# Reading a nanobody interface, mutation by mutation

The target is a carboxypeptidase regulatory-like domain-containing protein from Pseudomonadota, possibly just one domain of it.

Target sequence: MAASLCSASFAHTPLCACYGNGDGTVLCEGGFSDGASAAGIAMKVVDGTGNAIVDGKMDSNSEFEFTAPEGPYSVVFEGGEGHQIVIPSTDIAQ

Starting nanobody: QVQLVESGGGSVQAGGSLRLSCAASGRTDRISYMAWFRQAPGKERENVAVIIWASGTTYYAESVKGRFTISRDNAKNTVYLQMNSLKPEDTAVYYCAATRYHIIDYGDEALYDYWGQGTQVTVSS

Here is the predicted structure of the unmutated complex.
């Protein structure tokens, strides 16, 4: 009877959550829908003129922290296989 | 540990309107997206509307554009779905959903962490 018919998806969909810490820094947490770690996944912070301000990686805890630049910016989670998540600063809760 | 409770479902004749509510409680401080999904008899559950909590940006399924409006009240941790010009094909159980993630496929139900119990909407001709 069990409805655990798991021939369904073990999809490897990028996940990223970013939120402000209240002190001008932003913490992002990454992962994948199949439970895989986002450690080492490339992360970028791009300002409103298109310049990459930060070019880094998720740490061993699948976290990435940066100081929010002044003005508009976007966080880019480079999820691999041509999949990326682009998070405009307006979508990040402070 | 987010709980979602839908209300406002019911029966209405075609052309009518209903307003659904979804109250969120618990650890709501980190919700990134809230959404409405629906499941009609014999069909797969499908996304209806999405709202990005911080910016208020909205997205809609093509089948409901111009008729449905998703909105939020941040003070009450509540989202609404205003459904106008209802059609019999809108008959479904409507579910509220939320996720803490910024996701690339707003309509993929597998990416939503929290779900309400659903509320029935029935549109008769």
């Amino acid at each position: 009877m069990a409805a655990s018919l798991c021939s369904a998806s073990f999809a490897h969909t990028p996940l990223c959550a970013c939120y402000g810490n209240g002190d001008g820094t932003v913490l992002c947490e990454g992962g994948f829908s199949d439970g895989a770690s986002a450690a080492g996944i490339a992360m970028k912070v791009v300002d409103g003129t298109g310049n990459a301000i930060v070019d880094g990686k998720m740490d061993s805890n699948s976290e990435f922290e940066f100081t929010a630049p002044e003005g508009p910016y976007s966080v880019v989670f480079e999820g691999g296989e041509g999949h990326q998540i682009v998070i405009p600063s307006t979508d990040i809760a402070q | 540990q987010v709980q979602l409770v839908e209300s406002g479902g019911g029966s209405v004749q075609a052309g009518g309107s209903l307003r659904l509510s979804c109250a969120a409680s618990g650890r709501t401080d980190r919700i990134s997206y809230m959404a409405w999904f629906r499941q009609a008899p014999g069909k797969e559950r499908e996304n209806v509307a999405v709202i990005i909590w911080a910016s208020g940006t909205t997205y809609y399924a093509e089948s409901v554009k111009g008729r449905f409006t998703i909105s939020r009240d941040n003070a009450k941790n509540t989202v609404y779905l205003q459904m106008n010009s209802l059609k019999p094909e809108d008959t479904a159980v409507y579910y509220c959903a939320a996720t803490r993630y910024h996701i690339i496929d707003y309509g993929d139900e597998a990416l939503y962490d929290y779900w309400g119990q659903g509320t029935q909407v029935t549109v008769s001709s």

The target's site combines strand residues (P14 to A17, Y19, E29, H83 to I85, I87), helical T90 and D91, and loop residues T13, S33, I92 and A93. Numbering is sequential along each chain, with no antibody scheme applied.

Every structure and outcome here is a prediction, with no affinity measurement behind it. Each candidate is compared with the parent sequence, the best design so far, and mutations are always in the nanobody.

## Candidate 1: Y101W + D108N

In CDR3, Y101 lies against target L15, C16 and A17, while D108 makes no lasting contact. What do a larger ring and one less charge do?

Result: The modelled interface improves, and this becomes the parent sequence. W101 keeps those contacts and reaches target G30, although binder L111 loosens from T13. The broader ring probably covers the strand better, but N108, still out of contact, may contribute.

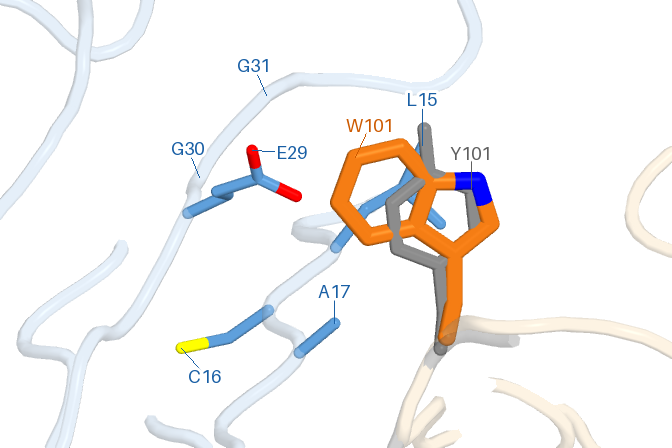
Y101W beside target L15 to A17 and E29 to G31, with the old side chain gray, the new one orange and the target blue. These views use one predicted model apiece and draw its polar contacts as dashes; some don't hold up in repeat predictions, and the text doesn't count them.

## Candidate 2: I52P + R100K

I52 in CDR2 rests on target D91, and R100 in CDR3 forms a salt bridge with target E29. Can proline and lysine stand in?

Result: The candidate scores below the parent. Both contacts survive and new hydrogen bonds appear, including a backbone-mediated one from K100 to target Y19, but binder S55 loses its bond to D91. Proline may be reshaping CDR2, or lysine may pair less well than arginine.

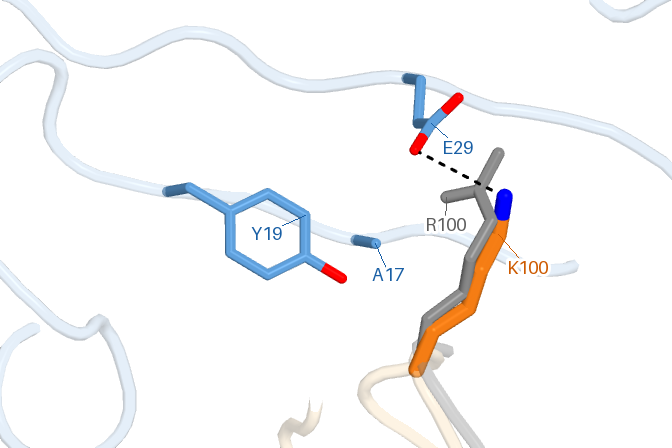
R100K near target A17, Y19 and E29.

## Candidate 3: R30L + L111D

R30 in CDR1 leans on target Y19, and L111 in CDR3 grazes target T13, L15 and S33. What if the first turns nonpolar and the second acidic?

Result: The pair is predicted to be deleterious. L30 lets go of Y19, and D111 only brushes T13 and L15. Placing a carboxylate near the target's leucine could be costly, as could the lost contact.

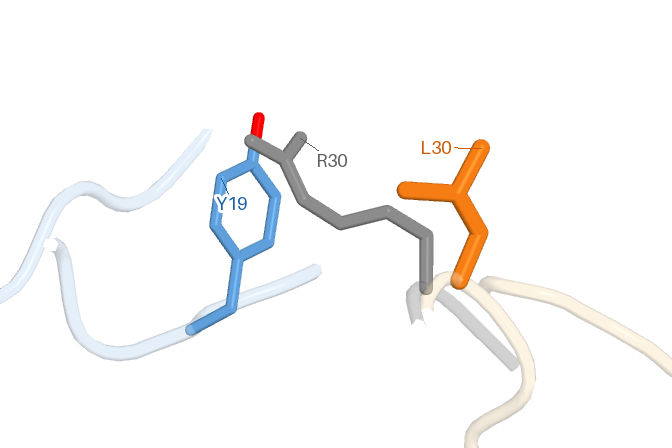
R30L near target Y19.

## Candidate 4: D29Y + Y33M

Neither of these CDR1 residues holds a steady contact with the target. Does their chemistry matter?

Result: The mutations are predicted to be neutral, and the parent stays. The replacements also remain out of contact, which probably explains it.

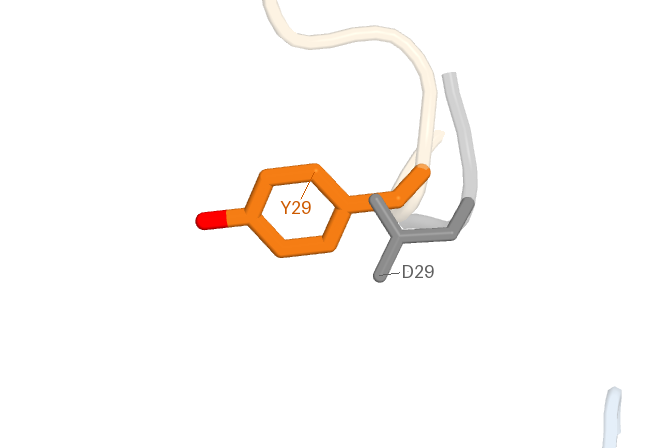
D29Y, with no target residue close enough to draw.

## Candidate 5: R30Y + I52M + L111F

Binder R30 meets target Y19, I52 meets D91, and L111 skims the patch around T13. How do two rings and a methionine fare?

Result: The modelled interface deteriorates sharply. Y30 keeps Y19 and F111 settles against T13 and S33, but M52 hardly reaches D91. Losing a branched side chain there may hurt, though the contacts do not explain so large a drop.

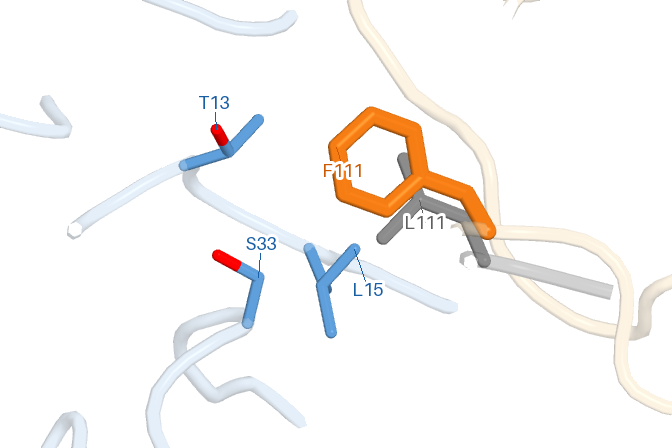
L111F beside target T13, L15 and S33.

## Candidate 6: S32P + R100S + L111M

Binder S32 has no stable partner, R100 pairs with target E29, and L111 sits lightly near target T13. What follows when all three change?

Result: This scores far below the parent. S100 makes a backbone-mediated hydrogen bond to target Y19 but cannot replace the salt bridge, a likely cost. P32 and M111 make only glancing contacts, and proline could also strain CDR1.

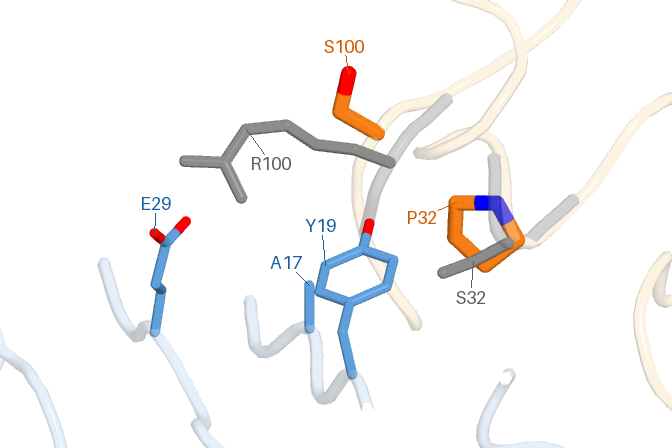
R100S and S32P near target A17, Y19 and E29.

## Candidate 7: R100A + L111Y

Again the binder starts with R100 bridging to target E29 and L111 skirting target T13, L15 and S33. What about alanine and tyrosine?

Result: The combination is predicted to be damaging. Y111 hydrogen-bonds to T13 and rests against T13 and S33, while A100 merely grazes target A17. The gains apparently fail to repay the lost charge pair.

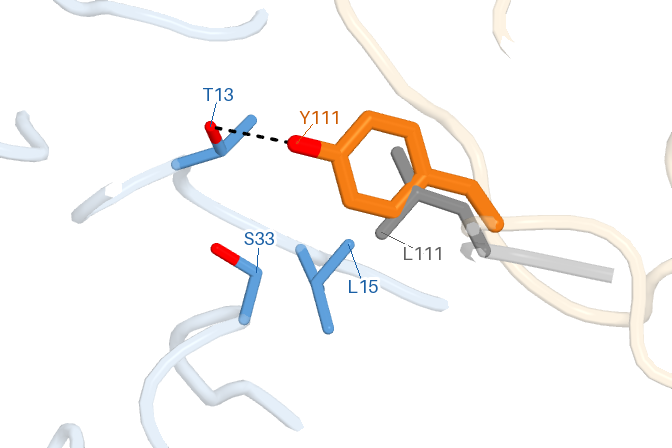
L111Y beside target T13, L15 and S33.

## Candidate 8: R30N + A54F

Binder R30 touches target Y19, and A54 in CDR2 touches target D91 and I92. What happens when one shrinks and the other grows?

Result: The pair is predicted to be tolerated, with no gain, so the parent stays. N30 nearly leaves Y19, while F54 contacts D91 and A93. Binder W101 and I104 pick up target E29 and H83, respectively, so gains and losses may cancel.

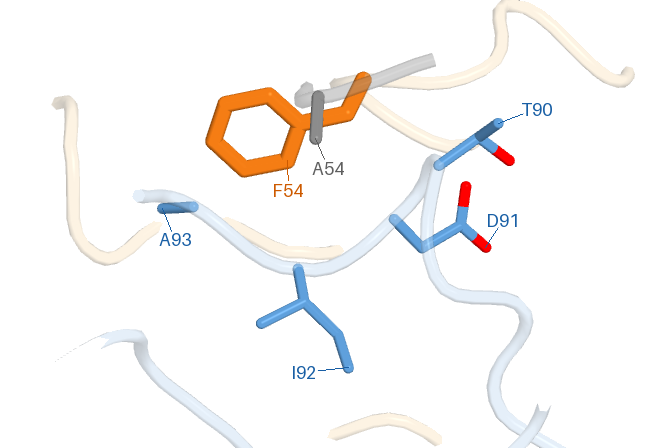
A54F beside target T90 to A93.

## Candidate 9: I52V + A54V + I103V

Binder I52 and A54 share target D91, with A54 also on I92, while I103 in CDR3 brushes target L15. What does valine do at all three?

Result: The candidate scores above the parent and replaces it. V52 keeps D91, V54 contacts D91 and A93, and V103 lightly meets P14, L15 and I85. Binder I104 gains target H83. Compact, branched side chains may let both loops seat better, though no single valine can take the credit.

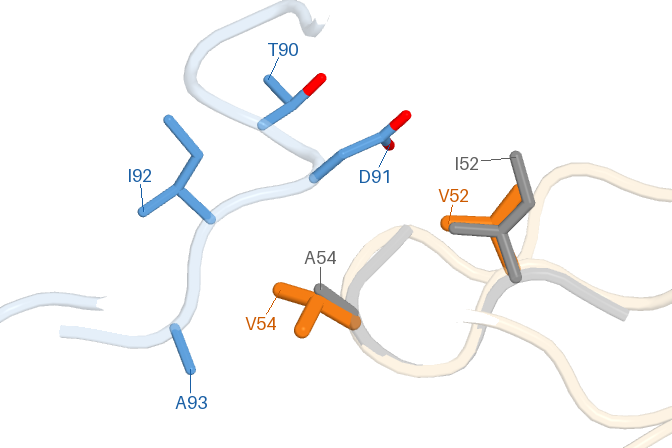
A54V and I52V beside target T90 to A93.

## Candidate 10: V54S + W101Y

Binder V54 rests on target D91 and A93, and W101 spans target L15 to A17 and G30. How do serine and a return to tyrosine compare?

Result: The mutations are predicted to be strongly deleterious. S54 adds hydrogen bonds to the backbone of T90 and D91, but Y101 loses G30. Nonpolar coverage seems to be worth more here than those bonds.

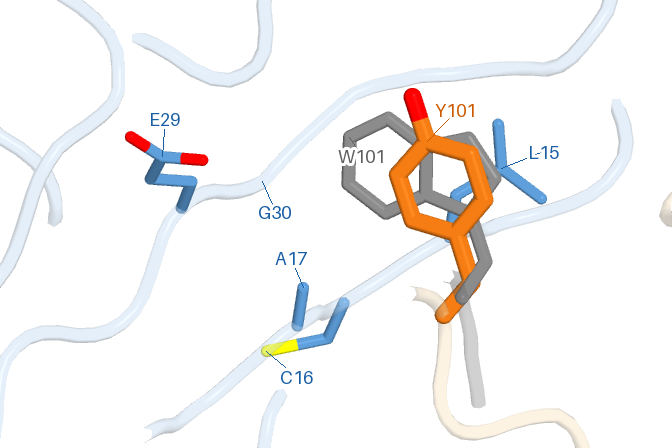
W101Y beside target L15 to A17, E29 and G30.

## Candidate 11: R30K + W101K

Binder R30 lies on target Y19, and W101 covers the target strand around C16, near acidic E29. Will lysines serve?

Result: The candidate scores far below the parent. No reliable binding pose emerges, so new contacts cannot be read. Replacing a broad ring with a flexible, charged chain over a largely nonpolar patch is the likelier cause.

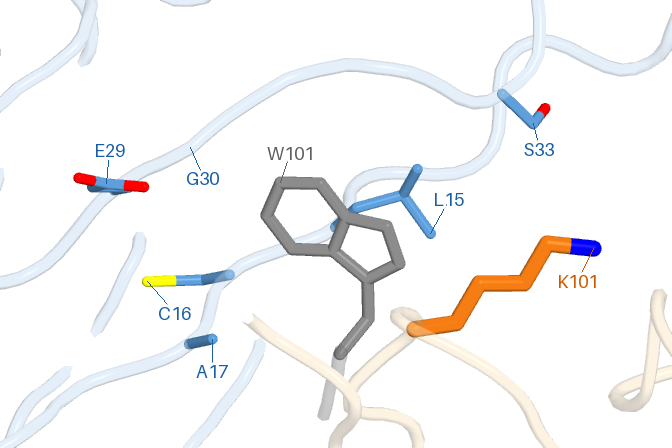
W101K with target L15 to A17, E29, G30 and S33.

## Candidate 12: V54F + V103L

Binder V54 contacts target D91 and A93, while V103 just reaches target P14, L15 and I85. What does extra nonpolar bulk do?

Result: The modelled interface deteriorates markedly. F54 keeps both partners, while L103 retains only a faint touch on L15. Phenylalanine appeared in neutral candidate 8, so suspicion falls on leucine, although the parent has changed since then.

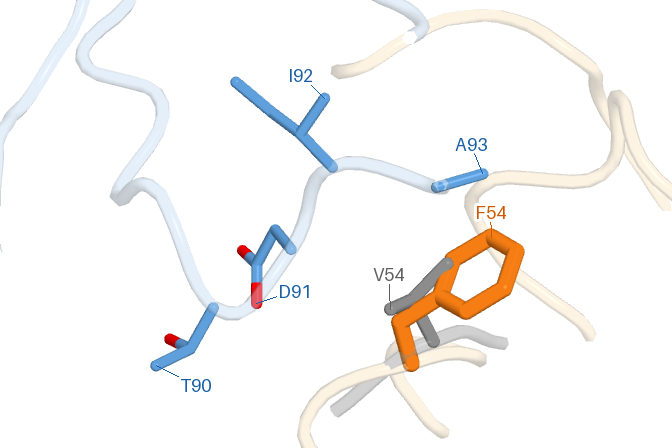
V54F beside target T90 to A93.

## Candidate 13: R30Y + V54Y + S55D

Binder R30 meets target Y19, V54 meets D91 and A93, and S55 touches T90 while hydrogen-bonding to D91. How are two tyrosines and an aspartate received?

Result: They are predicted to be damaging. Y30 adds A93 and CDR3 gains some contacts, but Y54 loses A93, D55 disengages, and binder V52 leaves D91. Repulsion between aspartates plausibly pushes CDR2 away.

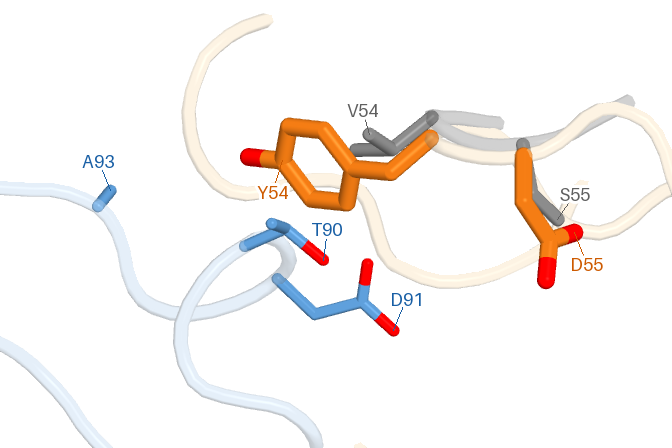
V54Y and S55D near target T90, D91 and A93, with the old binder laid onto the new pose.

## Candidate 14: V54S + V103H

Binder V54 sits on target D91 and A93, and V103 borders target P14, L15 and I85. What if both become polar?

Result: This scores below the parent. S54 again bonds to the T90 and D91 backbone but loses A93, and H103 only skims P14 and I85. Despite gains by binder H102 and L111, I104 loses target P14 and H83, suggesting a less snug CDR3.

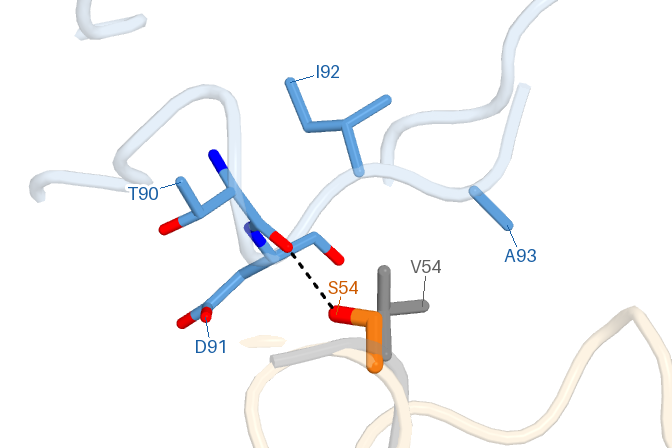
V54S beside target T90 to A93.

## Candidate 15: S32A + H102F

Binder S32 has no steady contact. H102 in CDR3 makes a backbone-to-backbone hydrogen bond with target C16 and touches I87. What comes of removing their polar groups?

Result: The pair is predicted to be beneficial and becomes the parent sequence. F102 preserves the backbone bond and lies against C16, I87 and D91. A nonpolar ring probably suits the cysteine and isoleucine, though A32, still out of contact, could help indirectly.

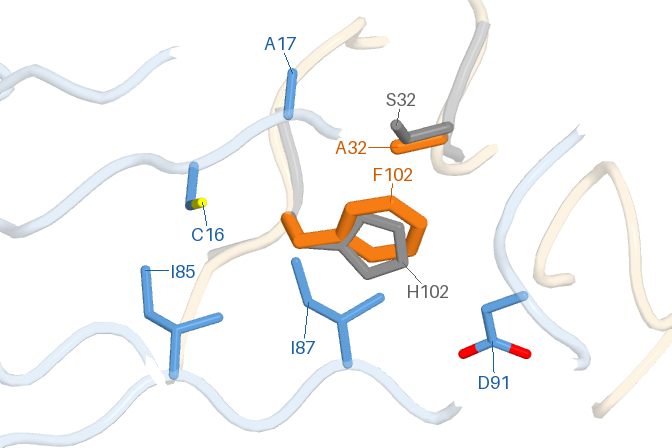
H102F and S32A, with target C16, A17, I85, I87 and D91.

## Candidate 16: R30H + S55D + L111W

Binder R30 contacts target Y19, S55 contacts T90 and hydrogen-bonds to D91, and L111 rests on T13. Where do histidine, aspartate and tryptophan lead?

Result: The modelled interface deteriorates severely. H30 keeps Y19 and W111 spreads over T13, L15 and S33, but D55 trades a hydrogen bond for a like charge beside D91, a probable penalty. Binder W101 also loses target E29, and I104 loses P14 and Q84.

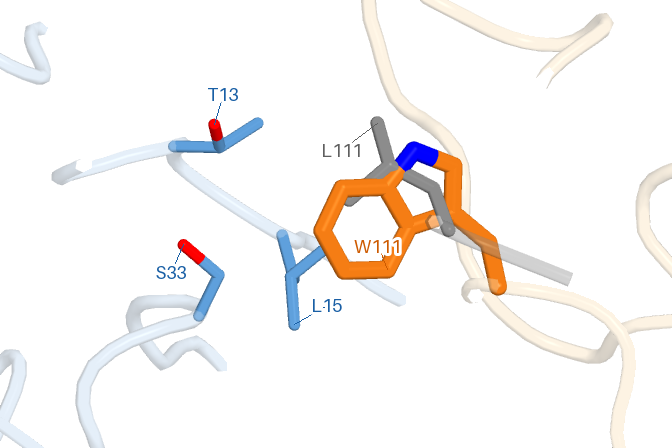
L111W beside target T13, L15 and S33.

## What this target wants

The best design is candidate 15, carrying S32A + I52V + A54V + Y101W + H102F + I103V + D108N. It scores far above the start, with a confidently predicted interface.

Final nanobody: QVQLVESGGGSVQAGGSLRLSCAASGRTDRIAYMAWFRQAPGKERENVAVIVWVSGTTYYAESVKGRFTISRDNAKNTVYLQMNSLKPEDTAVYYCAATRWFVIDYGNEALYDYWGQGTQVTVSS

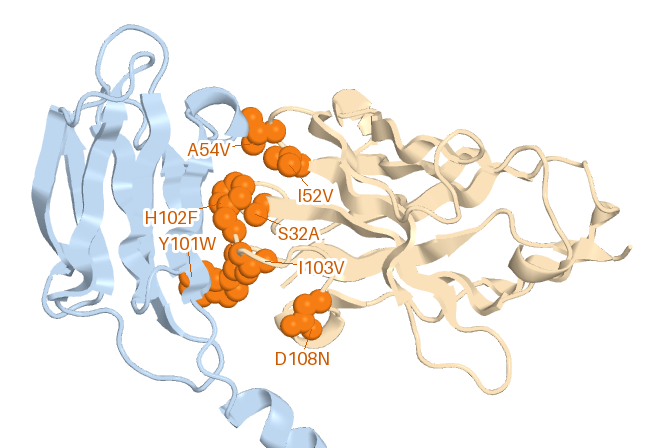
The final complex, with the target pale blue, the binder pale orange and the side chains that differ from the start as orange spheres.

In CDR3, the predictions favor tryptophan at 101 over target L15 to A17, and phenylalanine at 102 against I87, with its backbone bonded to C16. Alongside them, R100 pairs with target E29, position 103 stays compact, and I104 contacts target P14, H83 and Q84.

In CDR2, they favor valines at 52 and 54 against target D91, with S55 supplying a hydrogen bond. At the edges, binder R30 on target Y19 and L111 on T13 have no demonstrated improvement.

The predictions discourage an acid at binder position 55, replacing R100 or W101, serine at 54, and larger residues at 103 or 111. Because the mutations come in groups, these preferences are inferences, and added contacts alone do not ensure a better predicted interface.